# Nanobody variants against a bacterial ABM domain-containing protein

Target, a bacterial ABM domain-containing protein: MSKVLFTIQYEIKPANRNDYLNVIKELKNLLSLDGIESYNVFEVKGKENHFYEVYKFASEEAYEAFDDDQNERINILINKLNDMTLGTKYTTLYELQIP

Starting nanobody: EVKLVESGGGLVQPGGSLRLSCAASGFNFRGYVMAWYRQTPGKQRDLVADIAMFGFKNYGDSVKGRFTISRDNTKNTVYLQMNSLKPEDTAVYYCTAQEPNDLNGDESDWSWGQGTQVTVSS

Here is the predicted structure of the unmutated complex.
């Protein structure tokens, strides 16, 4: 079954870095409990305060069925991220089945 | 093929409110980033708001605090609640769906609705 990556890239202001990292830390802990195979955050080499969040799902069905509205604390954390992030771009990638 | 149909536009006085709707079909709505853009004659389309999975949202600076984007995955519909409308909000508002695997974010690859006119005048 093809895995799915949902990715979010953005920049944050330097002043928000500590708050941002605290939000990401709590979010990672909460997301490990639910339907998501992995959640990882990467900083772009050579571009400080530019990040990629990567959500991995075990299949397209898991991605499409995921109910992202089920946890109030996660929603609060996402709203905090929405307030800190600039220039957000989204990408969804589907795993190629290479024989 | 993706189909997007906007509705809810109209004429309103400054300080008023409107709610736009965009009914979507032809794709797996839940997995797409949905957005509202607006355009005045002779200008490029400007981002008004977008909404992604998990409730990630992004707003244009001129509308933040006044407009709210939301989605109803059971109705395949995205909404734009516009409050405290100003004359500079006058534009054609377009709903759009960002194609999956769009690595460079090129809006020429996106699906677009026909647009709905919003006019704010005293």
């Amino acid at each position: 079954m093809s895995k799915v990556l949902f990715t979010i890239q953005y920049e944050i202001k330097p002043a928000n870095r500590n708050d941002y990292l605290n939000v990401i830390k709590e979010l990672k802990n909460l997301l490990s409990l639910d339907g998501i195979e992995s959640y990882n955050v990467f900083e772009v080499k050579g571009k400080e305060n530019h990040f990629y969040e990567v959500y991995k799902f075990a299949s397209e069905e898991a991605y499409e069925a995921f109910d992202d509205d089920q946890n109030e604390r996660i929603n609060i954390l996402i709203n905090k991220l929405n307030d800190m992030t600039l220039g957000t771009k989204y990408t969804t990638l589907y795993e190629l089945q290479i024989p | 093929e993706v189909k997007l149909v906007e509705s809810g536009g109209g004429l309103v006085q400054p300080g008023g409110s409107l709610r736009l709707s965009c009914a979507a079909s032809g794709f797996n709505f839940r997995g797409y980033v949905m957005a509202w853009y607006r355009q005045t004659p002779g200008k490029q389309r400007d981002l008004v708001a977008d909404i992604a999975m998990f409730g990630f949202k992004n707003y244009g600076d001129s509308v933040k605090g006044r407009f709210t984007i939301s989605r109803d995955n059971t109705k395949n519909t995205v909404y734009l609640q516009m409050n405290s409308l100003k004359p500079e909000d006058t534009a054609v508002y377009y709903c759009t769906a960002q194609e999956p695997n769009d690595l460079n974010g090129d809006e020429s690859d996106w699906s677009w609705g026909q647009g709905t006119q919003v006019t704010v005048s005293s």

All structures and binding effects here are computed predictions, so experiments might show something different.

## G31K

Would the binder bind better or worse after G31K?

Prediction: Much better. In CDR1, glycine offers only a backbone hydrogen bond to target Y63. Lysine lies against target Y63 and E64 and hydrogen-bonds to the backbone of Y63 and F66. Its positive charge probably suits this acidic neighbourhood. This design becomes the baseline.

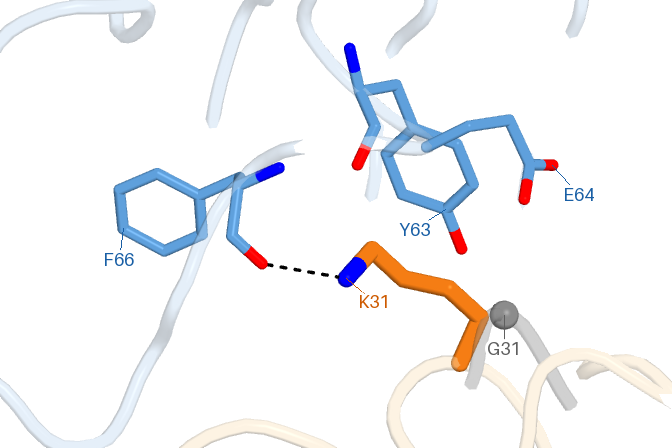
G31K beside target Y63, E64 and F66, with the old residue gray, the new one orange and target residues blue. Throughout, dashed lines are the polar contacts of just the one model drawn; the discussion ignores those that don't recur across predictions.

## F54Q/N58L/D102W/L103A

How does F54Q/N58L/D102W/L103A affect recognition of the target?

Prediction: Recognition suffers badly. In the baseline, CDR2's F54 nestles among target residues including Y55, F66 and I78, N58 meets target T88, and CDR3's D102 and L103 cover target K89 to T91. The variant cannot be placed reliably, so lost packing is only a plausible cause.

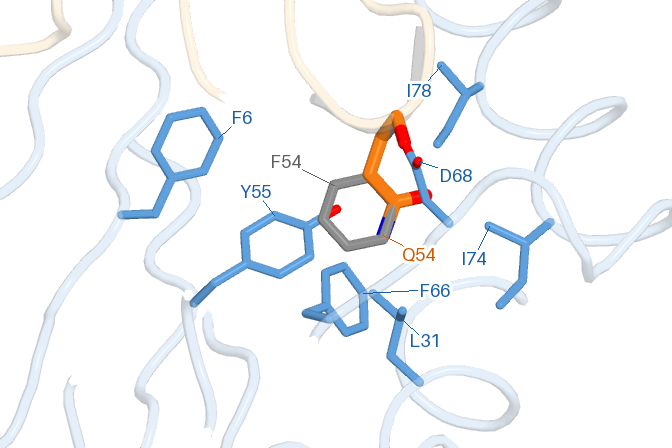
F54Q with target residues including Y55, F66 and I78.

## R30K

Is the R30K variant a stronger binder?

Prediction: No, it binds about as well. The CDR1 arginine forms salt bridges with target D67 and D68, whereas lysine only brushes the stretch from E64 to D67. Keeping a positive charge nearby may be enough. The baseline retains R30.

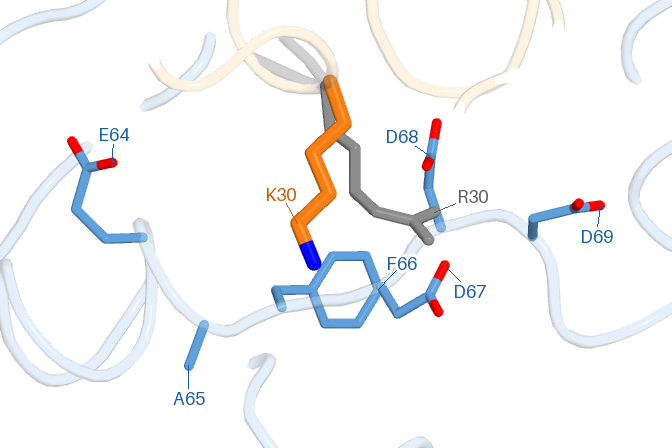
R30K near target E64, D67 and D68.

## V33L

How does the V33L variant bind compared with the baseline?

Prediction: Much as the baseline does. Either side chain at this CDR1 position rests against target Y90, and the extra carbon finds no new partner. V33 stays.

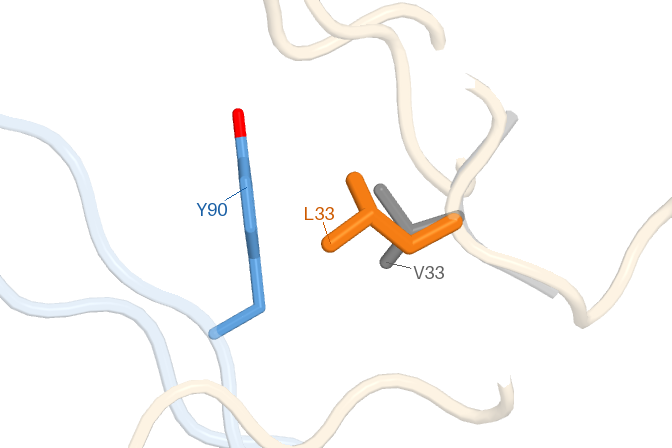
V33L beside target Y90.

## N28H/M53W/G55Q/E99F

What does N28H/M53W/G55Q/E99F do to affinity?

Prediction: It reduces it sharply. In CDR2, W53 still lies among target aromatics, but Q55 loses glycine's backbone hydrogen bond to target N82, and neighbouring F54 loses its own to target D68. CDR1's H28 bonds to target E64's side chain but no longer its backbone, while CDR3's position 99 goes from grazing target Y94 to no lasting contact. Added bulk may displace CDR2, though no substitution is tested alone. None is kept.

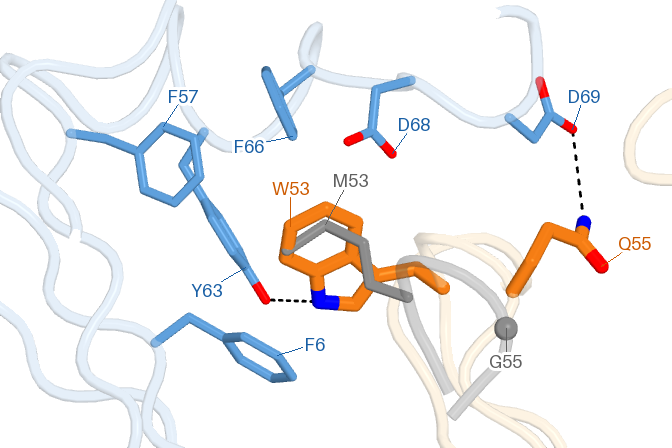
M53W/G55Q with target residues including F6, Y63 and D68.

## F56R

If F56R is introduced, does binding go down?

Prediction: No, it goes up. Like phenylalanine, this CDR2 arginine lies against target I8, L81 and Y90, but it turns simple contact with target E53 into a salt bridge. The site seems to suit a nonpolar stem with a polar tip. F56R joins G31K in the baseline.

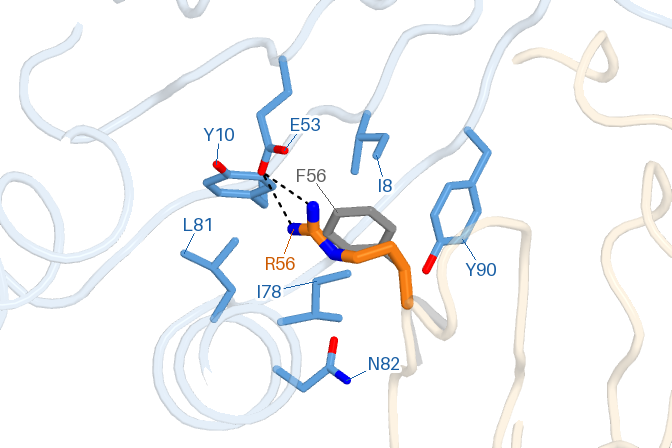
F56R among target residues including I8, E53, L81 and Y90.

## D50Y/A52R/F54L/N101D

Would binding be better or worse after D50Y/A52R/F54L/N101D?

Prediction: Far worse. Beforehand, binder A52 sits against target Y90, which binder D50 and N101 skim, and F54 meets target Y55 and F66. No dependable bound structure emerges afterwards, so crowding around Y90 remains a guess. The baseline stands.

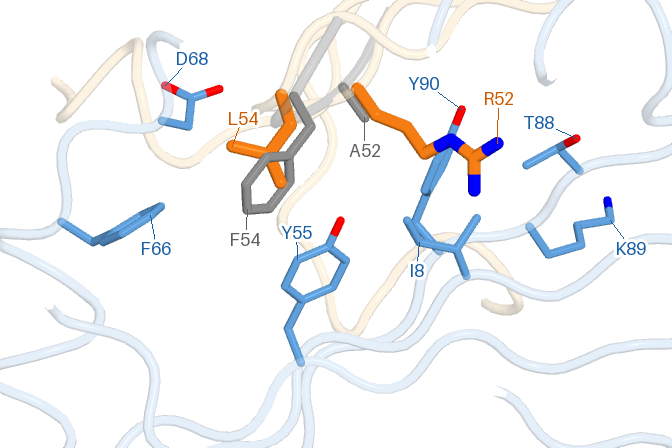
F54L and A52R, overlaid on the earlier design's pose, near target Y55, F66 and Y90.

## K57T/Q98R/D102A/E107P

What is the effect of K57T/Q98R/D102A/E107P on recognition?

Prediction: Recognition improves. In CDR2, T57 keeps lysine's backbone hydrogen bond to target N82 and adds one through its hydroxyl. In CDR3, D102 has no stable contact in the current baseline, whereas A102 touches target K89 and forms backbone hydrogen bonds with Y90 and T91. Binder positions 98 and 107 lack lasting contacts before and after. Pairing with the target strand may help, but the credit cannot be divided. All four enter the baseline.

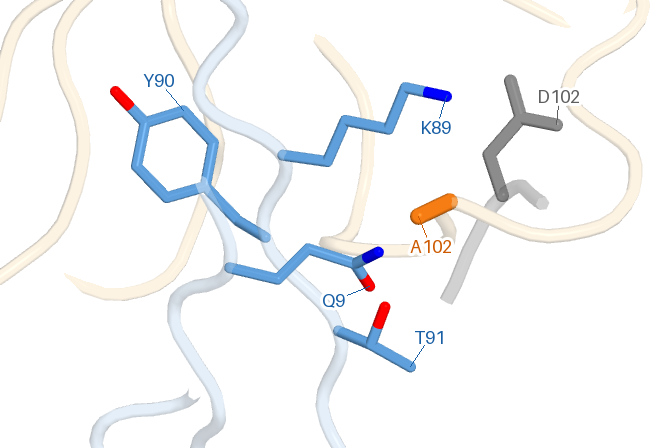
D102A near target K89, Y90 and T91, with the old binder overlaid on the new pose.

## N28D/K31R/F54G/R56F

Is N28D/K31R/F54G/R56F a stronger binder?

Prediction: No, it is much weaker. Binder D28 puts a negative charge beside target E64, and R31 trades lysine's bonds to the target backbone for salt bridges with E60 and E64. Binder G54 gives up the ring's packing, and F56 loses the salt bridge to target E53. Together these losses probably outweigh the new bridges. The design is set aside.

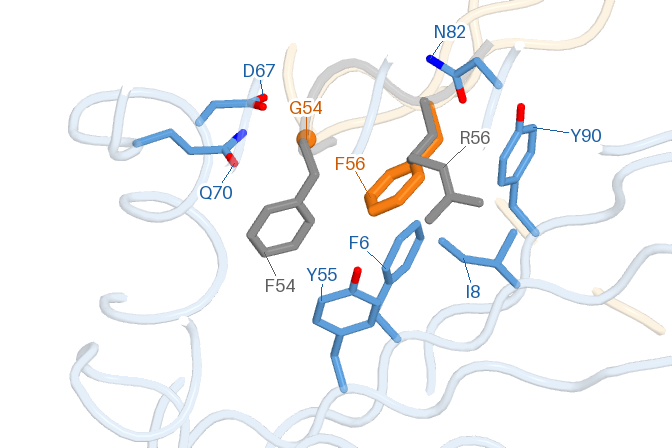
R56F and F54G with target residues including F6, I8, Y55 and Y90.

## K31D

How does K31D bind relative to the baseline?

Prediction: Far more weakly. Aspartate loses lysine's hydrogen bonds to the backbone of target Y63 and F66, and sits near target E60 and E64, which probably repel it. K31 stays.

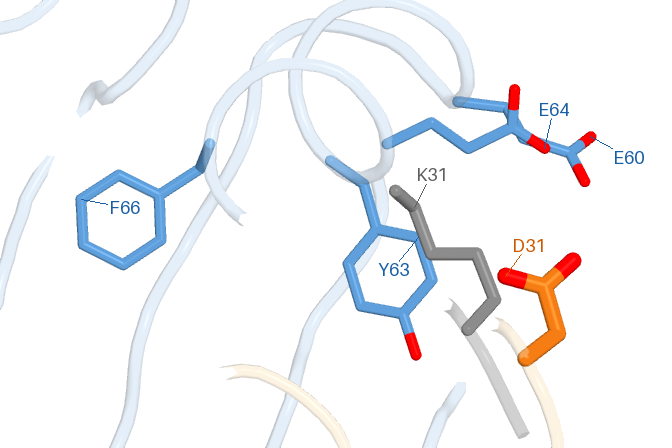
K31D near target E60, Y63, E64 and F66.

## F54L

What does F54L alone do to affinity?

Prediction: It leaves it about the same. Leucine gives up target F6 and I36 but still meets Y55, F66, D68 and Q70, and the backbone hydrogen bond to D68 survives. A sizeable hydrophobic side chain appears sufficient, even without a ring. The baseline keeps F54.

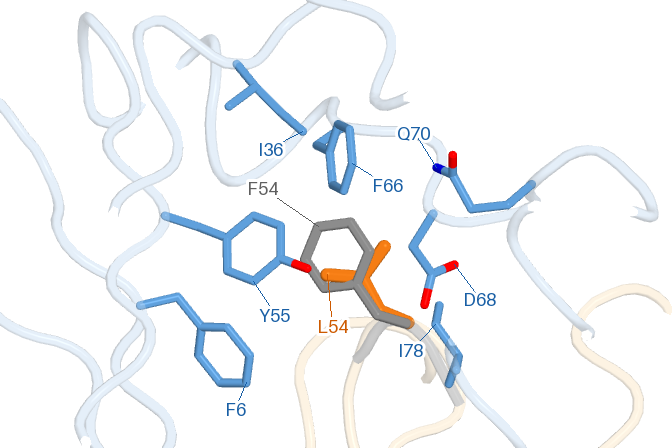
F54L among target residues including Y55, F66, D68 and Q70.

## N28R/R30Y/A52V/N58K

Does binding go down with N28R/R30Y/A52V/N58K?

Prediction: Yes, it drops steeply. Binder R28 swaps hydrogen bonds for a salt bridge with target E64, V52 adds contact with target F6, and K58 gains a bond to target T88's backbone. However, Y30 loses the salt bridge to target D67, and binder R56 loses its backbone bond to target Y90. The lost bridge or extra bulk at position 52 could be responsible, but neither is isolated. Nothing carries forward.

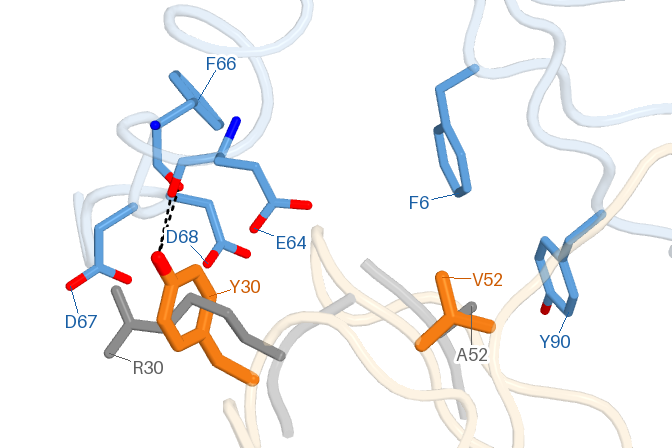
R30Y/A52V with target residues including F6, D67 and Y90.

## K31R/A52F/F54L/R56F

Would the binder fare better or worse with K31R/A52F/F54L/R56F?

Prediction: Much worse. The substitutions alter residues facing target Y63, Y90, F66 and E53, and the resulting complex is too uncertain to interpret. F54L is tolerated alone, so suspicion falls on the others or their combination, including a large ring where alanine meets target Y90. The baseline is unchanged.

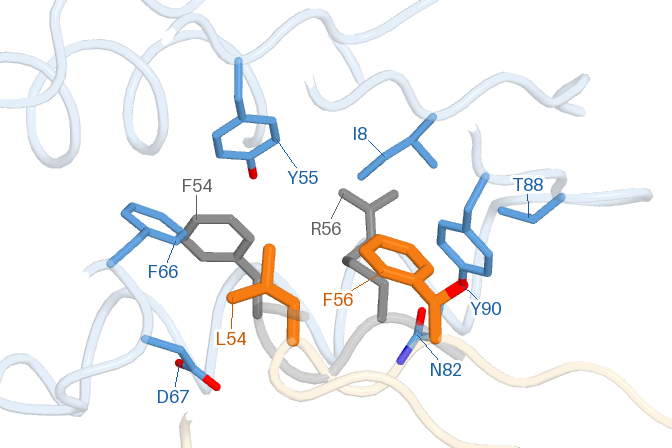
R56F and F54L with target residues including I8, Y55, F66 and Y90.

## R56F

How does R56F by itself affect recognition?

Prediction: Recognition suffers. Phenylalanine preserves packing with target I8, L81 and Y90, but cannot make arginine's salt bridge to E53 or its hydrogen bond to N82. This supports the idea that a polar tip matters here. R56 stays.

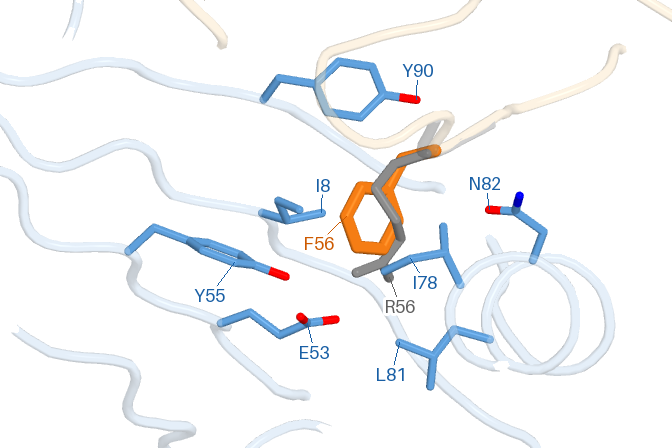
R56F among target residues including E53, N82 and Y90.

## K31R/A52E/F54H/R56G

Is the K31R/A52E/F54H/R56G variant stronger?

Prediction: No, far weaker. Its position on the target is unresolved, leaving only the old contacts as a guide. Binder G56 has no side chain to reach target E53, while E52 and H54 bring polar groups to sites facing target Y90 and F66. Binder R31 may also disturb the bonds to target Y63 and F66. None is adopted.

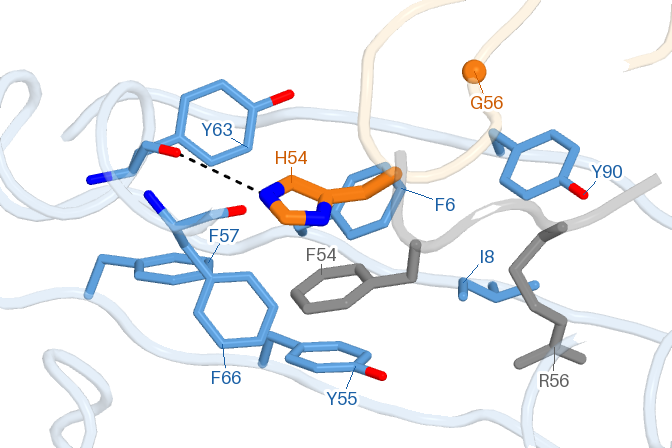
F54H/R56G with target residues including I8, Y55, F66 and Y90.

## R56Y

How does R56Y bind compared with the baseline?

Prediction: About equally well. Tyrosine keeps contact with target I8 and Y90 and replaces the salt bridge with hydrogen bonds to target E53 and Y55. Since phenylalanine lacks only that hydroxyl and fares worse, a polar partner for E53 seems more important than charge itself. R56 is retained.

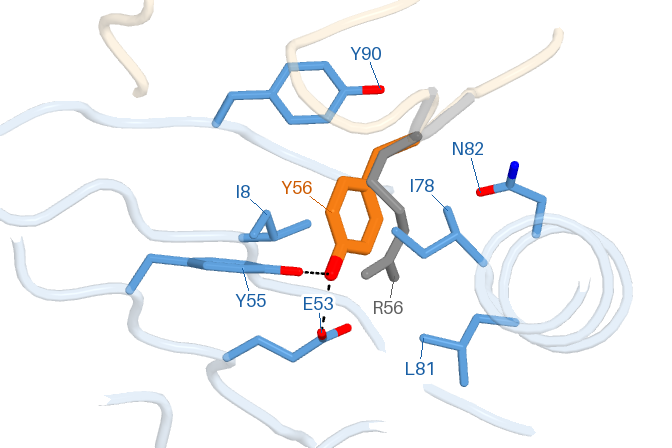
R56Y among target residues including I8, E53, Y55 and Y90.

## G31K/F56R/K57T/Q98R/D102A/E107P

The best design overall carries these substitutions and is predicted to bind far better than the start.

Its sequence: EVKLVESGGGLVQPGGSLRLSCAASGFNFRKYVMAWYRQTPGKQRDLVADIAMFGRTNYGDSVKGRFTISRDNTKNTVYLQMNSLKPEDTAVYYCTAREPNALNGDPSDWSWGQGTQVTVSS

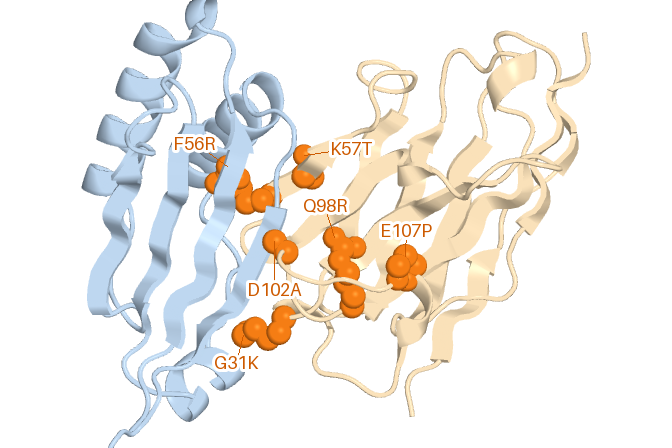
The final complex, with the target pale blue, the binder pale orange and side chains that differ from the start as orange spheres.

## What this target wants from a binder

In CDR1, the predictions favor positive charge facing the target's acidic stretch from E60 to D69. Lysine at binder position 31 gives the largest modelled gain, and either arginine or lysine serves at 30.

In CDR2, they favor phenylalanine or leucine at 54, against target Y55 and F66. Position 56 does best with arginine or tyrosine, which lie against target I8 and Y90 while offering E53 a polar group. The best design also uses T57 to hydrogen-bond with target N82, and the backbone of CDR3 positions 100 to 102 to pair with target Y90 to T92, although T57 and A102 are supported only as part of a group.

The predictions argue against aspartate at binder position 31 and a purely nonpolar ring at 56. Larger residues at 52 or 55, and glycine or polar residues at 54, also merit caution, though they appear only in combined designs that fare poorly.